The starting design is a helical minibinder of 78 residues that lays its first two helices across its target, a CcdB family protein from Hyphomicrobiales. All structures and outcomes here, including every change in binding, are computationally predicted, not measured.

Target sequence: MSPRTACLSTATGSFDGTVRRPSPENSSYLALELQSDLLDGFNTRVVAPLIPKETIGSHVSRLNPVFTINGIVFVLFTQHLAAVPVTELGDVICNLGRHQDDITAATDFLFQGF

Starting binder: GDDDEGKLSKEEKKELQKENAKSSEKLIKVLKAAPNSEAAKSMRRMIRYSLNFFLALAMAAGNEDLVEIYKSLLEMAS

Predicted structure:
């Protein structure tokens, strides 16, 4: 399984798919940016956690799409999206923009399920 | 519409809420038990931001079952 990493930082207003390591470099958890990269001037980012599937085991399939990043399978916990300070976000790991349809479907499902 | 998402049954919504609560509970427990407590604390804090947001949404919608769920998860994530 090759990582399908495309480090695309675009100014087109497209859905952001940037994956970052939250703050400490030792974190095995990642965060997916859900807001447009045109908003990079803001001091917060809307993100959702990416948790290794090995760590969690089970998940809600429609709400929690799964991605392989650098050989590790991660579960996107869409239901835990939050606006966080940029100071809690560290290195860019990859970009999941190619999976935008799956991510958008999960966020749509989340907000329509209430 | 064949896939009318706006017509999720009350039964489907309750099942989603139940599955979501179990998934969140499991994640919180894993993070509290994790050997790298600093990364897990950071992620748990992020989850608390999220739970507070959705608690506010549940309160605004008058969904008392969901309010109870988010309050319980917040206590667990503390």

The binder's first helix runs past the target's L63, Q79, F77 and I56. Its second stretches from the target's Y29, over V47 and H80, to a hydrophobic patch around L110, F111 and F114. The reference, always the best design so far, begins as this sequence.

The first step mutates Y to F at position 49, S to H at 50, F to W at 54 and L to R at 66. It ranks far worse, and the model cannot place it reliably. Binder S50 had hydrogen-bonded to the target backbone at residues 79 to 81, and F54 had filled the hydrophobic patch. Larger rings may crowd both sites, although four mutations share the blame.

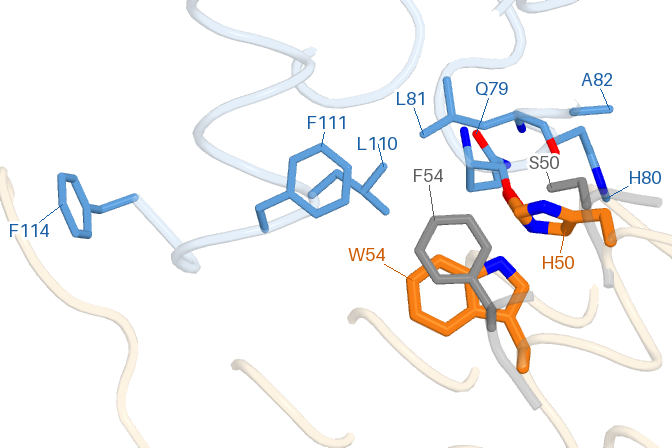
Binder F to W at 54 and S to H at 50 near target H80, L81 and F114, with old side chains gray, new ones orange and target residues blue. Here and below, any dashes link polar atoms that lie close in one sampled model; the text follows the consensus of the predictions, so the two can differ.

Next come N to T at position 20, S to V at 23 and M to W at 46. The result is superior by the score and becomes the reference. Methionine had reached the target's V47 and V84; tryptophan adds P22, A31 and L89, suggesting a hollow with room for a broad ring. Binder V23 now rests on target H59 and F77, and T20 trades a hydrogen bond to Q79 for contact with L63. Any of these could contribute.

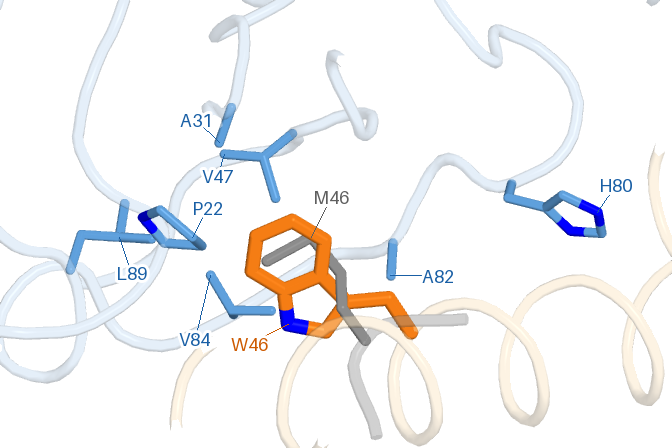
Binder M to W at 46, with target P22, A31, V47, V84 and L89.

With T to V at position 20 and S to N at 24, the design underperforms in silico. Valine touches more of the target, including V60 and F114, and asparagine hydrogen-bonds to both Q79 and H80. Some contacts along the binder's second helix slip, but the loss has no clear explanation.

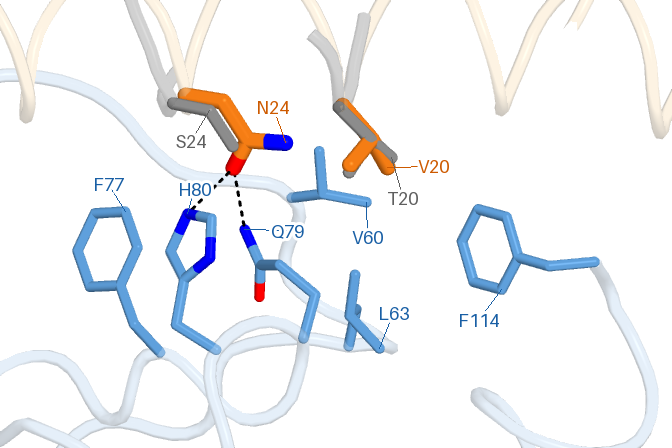
Binder T to V at 20 and S to N at 24, with target L63, Q79 and H80.

Pairing V to I at position 30 with F to P at 54 is computed to be strongly unfavorable, and no dependable complex emerges. Valine had leaned on target T55. Proline is the likelier culprit, since it removes the ring touching target L110 and tends to break helices.

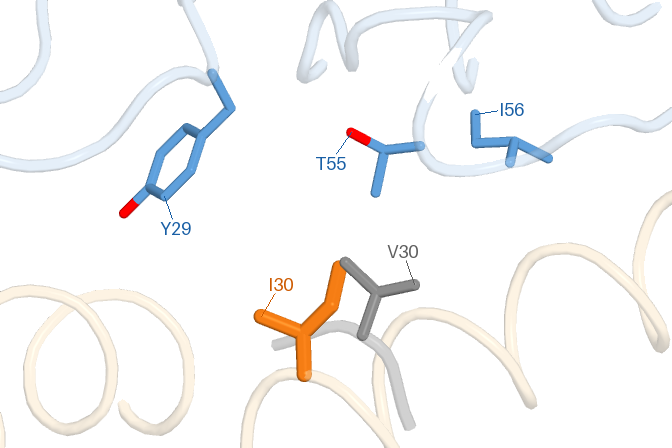
Binder V to I at 30, with target Y29, T55 and I56.

The following step, L to I at position 31, W to M at 46 and S to L at 50, is much less likely to bind, by the model. Its placement is uncertain. It surrenders the broad tryptophan ring and the hydroxyl that bonded to target H80, and alters the side chain against target Y29.

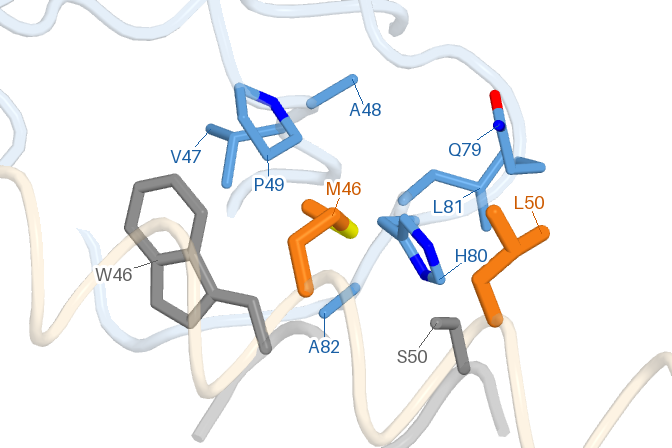
Binder W to M at 46 and S to L at 50, overlaid on the earlier pose, with target V47, P49 and H80.

Mutating A to E at position 40 and M to L at 43 leaves the ranking about level, so the reference stands. Glutamate finds no lasting partner. Leucine keeps the target's Y29 and P49 and adds a backbone hydrogen bond to Y29, perhaps offsetting its lost reach to P22, L30 and I51.

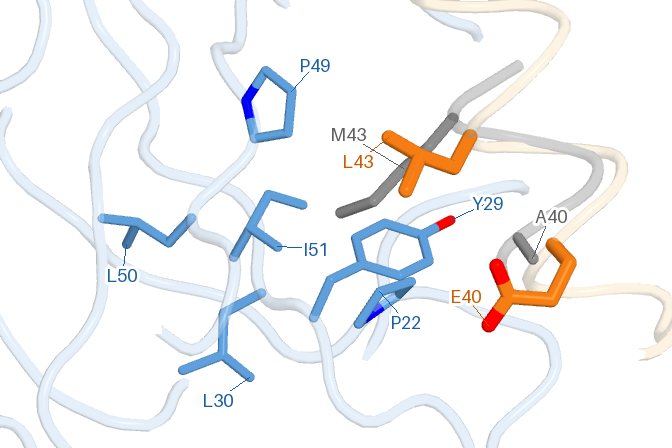
Binder M to L at 43 and A to E at 40, with target P22, Y29 and P49.

L to A at position 31 together with F to M at 54 is far inferior by the score. Alanine no longer reaches target Y29. Methionine touches target L81, L110 and F114, more partners than the phenylalanine had, but a flexible chain may fill that patch less well than a ring.

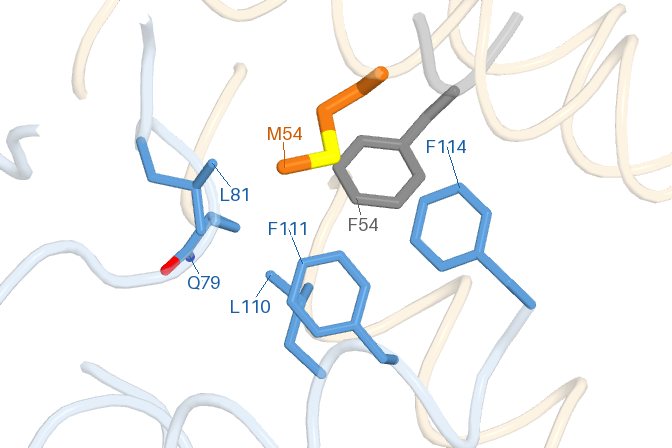
Binder F to M at 54, with target L81, L110 and F114.

The combination of L to Y at position 31 and A to L at 39 ranks much worse. Tyrosine loses the contact with target Y29, which L39 takes up while giving up target P22 and a backbone bond to E25. This corner may not accommodate the added bulk.

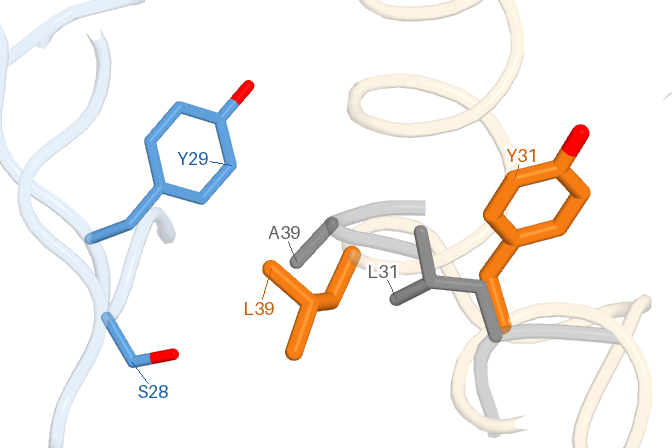
Binder A to L at 39 and L to Y at 31 beside target S28 and Y29, with the old binder overlaid on the new pose.

K to R at position 26 with E to Y at 38 is computed to be roughly neutral, and neither is kept. Arginine preserves the hydrogen bond to the target's I56 backbone, though not the one to S58. Residue 38 still bonds to target E25 through its backbone, which needs no particular side chain.

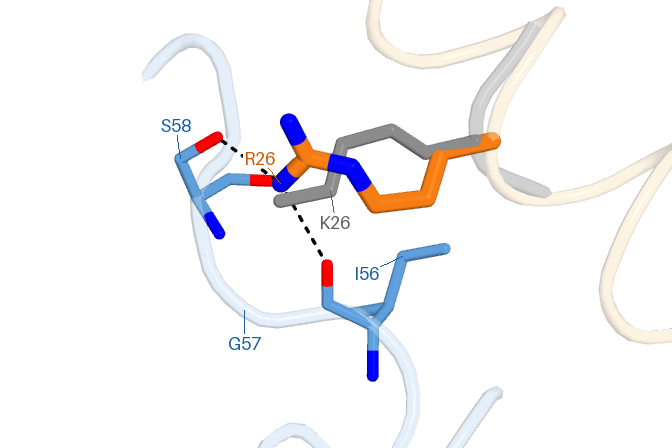
Binder K to R at 26, with target I56, G57 and S58.

Another step combines L to R at position 31, E to Q at 38, A to D at 40 and M to R at 43. It underperforms badly in silico and has no trustworthy docking. Both arginines replace hydrophobic residues that lay against target Y29, where burying charge is probably costly.

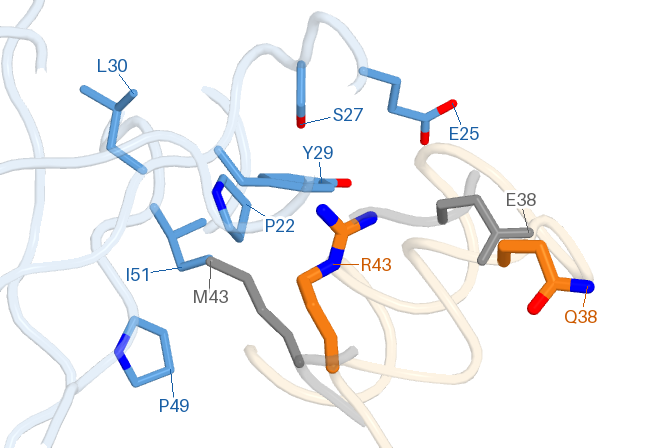
Binder M to R at 43 and E to Q at 38, overlaid on the earlier pose, with target E25, Y29 and P49.

Changing T to N at position 20, P to E at 35, E to P at 38 and W to M at 46 makes the design far less likely to bind, by the model. Asparagine regains its bond to target Q79 but leaves L63, while methionine falls back to V47 and V84 alone. E35 stays clear of the target and P38 still touches target E25. The emptier hollow is a plausible cause, though not an isolated one.

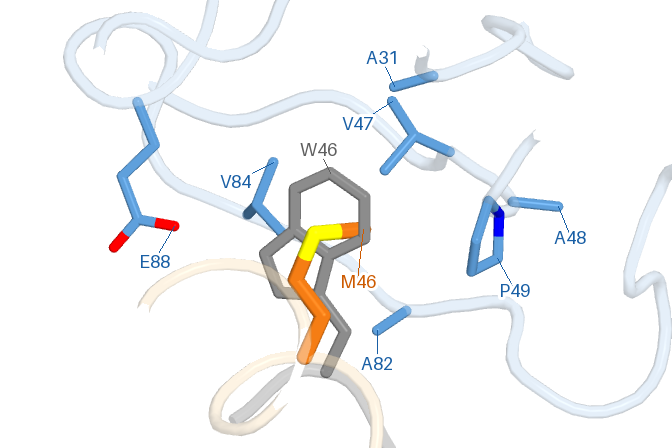
Binder W to M at 46, with target A31, V47 and V84.

For V to A at position 23 and S to D at 37, the score is essentially unchanged, and so is the reference. Alanine keeps target F77 while losing H59, and residue 37 only grazes the target either way. The extra reach of valine seems dispensable.

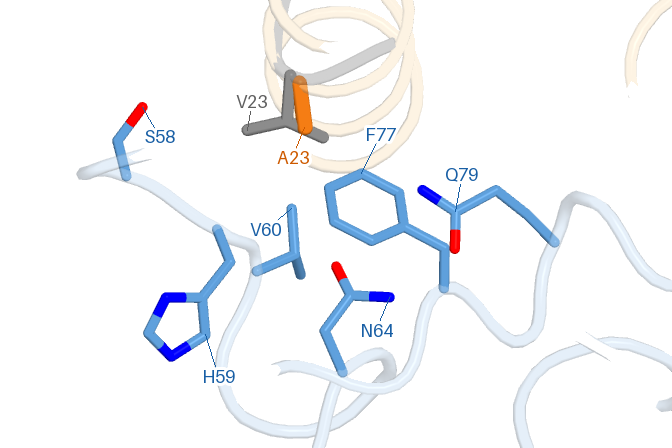
Binder V to A at 23, with target H59 and F77.

The step with E to Y at position 5 and A to K at 34 ranks better, and both mutations carry forward. Residue 5 has no persistent contact before or after. Lysine, however, reaches from a binder loop to lie against target Y29 and hydrogen-bond to it, which alanine could not do and may explain the gain.

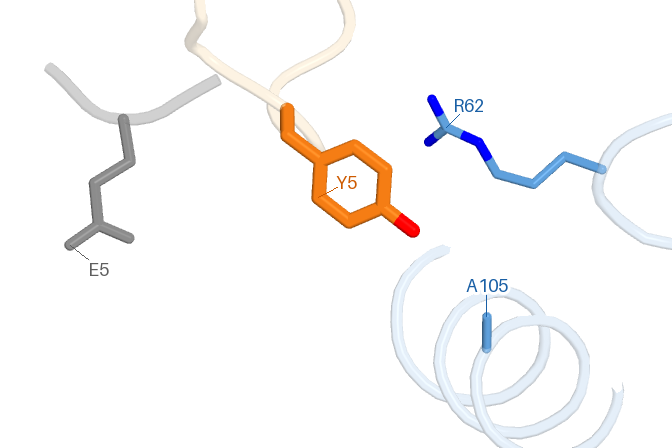
Binder E to Y at 5 with target R62 and A105, the old binder overlaid on the new pose.

L to A at position 27 plus S to A at 50 is computed to be highly unfavorable. A27 retains target F77 but loses I51, and A50 touches target H80 without hydrogen-bonding to it. Either the lost packing or the missing hydroxyl could be responsible.

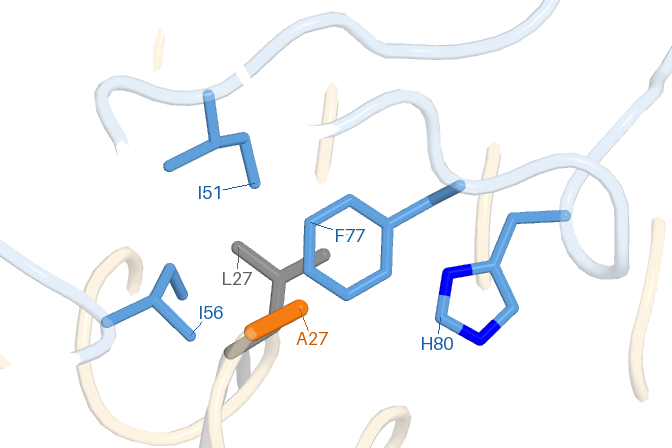
Binder L to A at 27, with target I51, I56 and F77.

Then come D to K at position 3, Q to D at 17, L to M at 31 and S to L at 42. This design outperforms the reference in silico and replaces it. Methionine keeps target Y29 and extends to I51, while leucine gives position 42 a contact with target E88. K3 and D17 have no steady partners, so residue 17 gives up target F114, but binder L8 and K13 gain hydrogen bonds to target Q112. The credit cannot be divided.

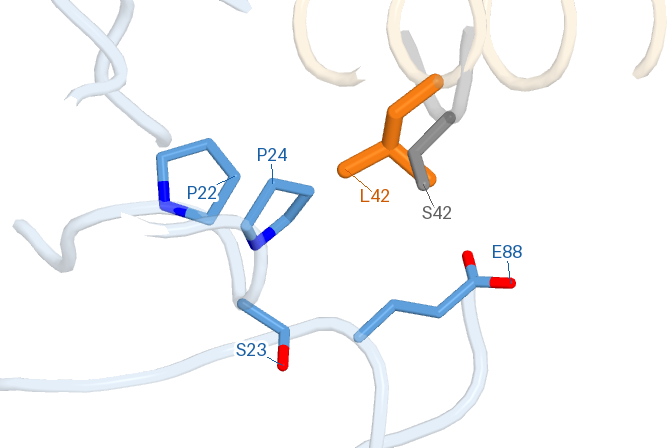
Binder S to L at 42, with target P22, P24 and E88.

A design with K to A at position 7, L to F at 8, L to M at 27 and R to L at 45 ranks far worse and cannot be positioned with confidence. It removes the salt bridge to target E88 and alters the leucines touching target F109 and the I51, I56 and F77 cluster. Any of these might matter.

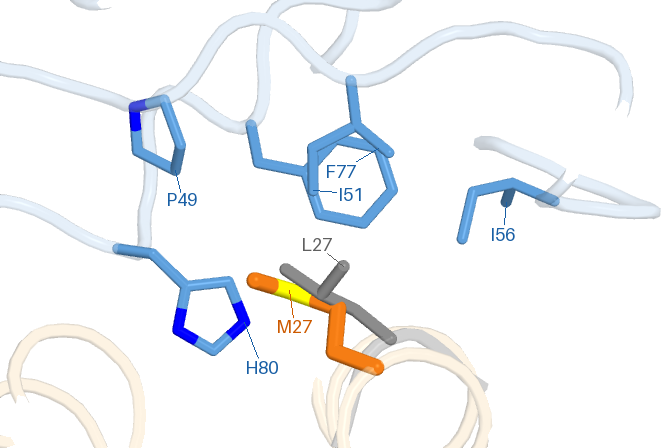
Binder L to M at 27, with target I51, I56 and F77.

Y to L at position 5 and L to I at 42 make little difference to the score and are not retained. Residue 5 remains off the interface, and isoleucine exchanges target E88 for P24, apparently an even trade.

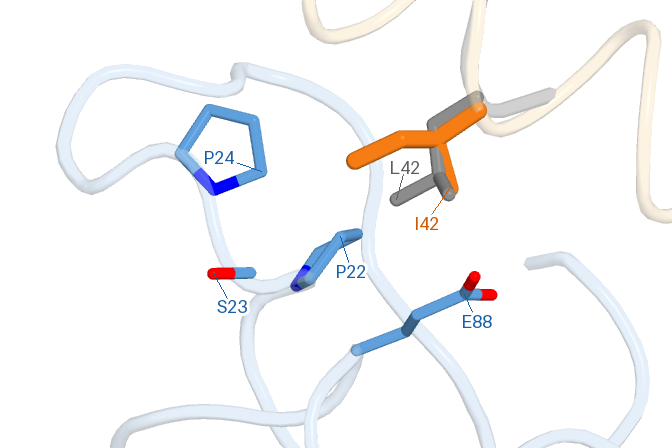
Binder L to I at 42, with target P24 and E88.

Mutating L to H at position 8, E to Y at 38 and F to Q at 54 proves markedly inferior by the score. Glutamine abandons the target's L81, L110, F111 and F114, histidine only brushes F109, and the whole binder shifts. Y38 gains contact with target E25, probably too little to replace the lost hydrophobic anchoring.

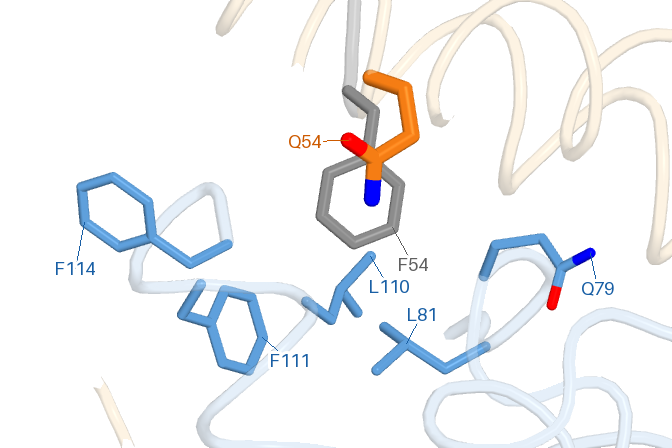
Binder F to Q at 54, with target L81, L110, F111 and F114.

The best design is therefore the reference from the fifteenth step. It ranks far better than the start, has a confidently predicted interface, and carries the new residues K3, Y5, D17, T20, V23, M31, K34, L42 and W46.

Final binder: GDKDYGKLSKEEKKELDKETAKVSEKLIKVMKAKPNSEAAKLMRRWIRYSLNFFLALAMAAGNEDLVEIYKSLLEMAS

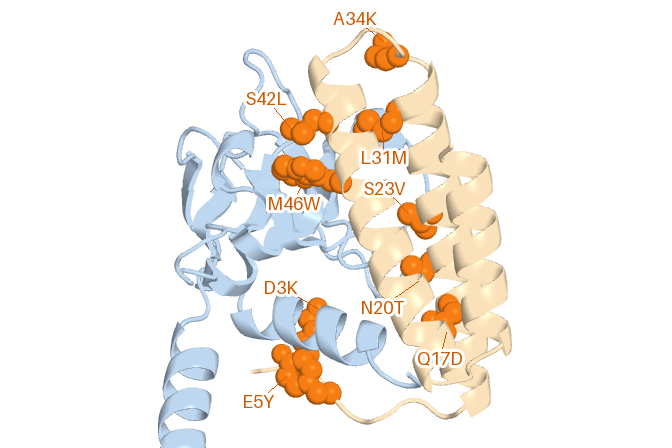
The final complex, with the target pale blue, the binder pale orange and side chains that differ from the start as orange spheres.

Because mutations came in groups, the preferences at single positions are inferences. The predictions favor two aromatic anchors on the binder's second helix: tryptophan at 46, over target V47, V84 and L89, and phenylalanine at 54, against target L81, L110, F111 and F114. Between them they favor a small hydroxyl, S50, bonding near target H80. Binder L27 covers target I51 and F77, while methionine or leucine at 31 and 43 suits target Y29. Binder T20, S24 and R45 supply polar contacts to target S61, H80 and E88, respectively. Positions 5, 23, 26 and 42 tolerate the modest variation tried. The model argues against replacing either anchor or S50, shortening L27, or putting charge or extra bulk into the hydrophobic contacts around target Y29.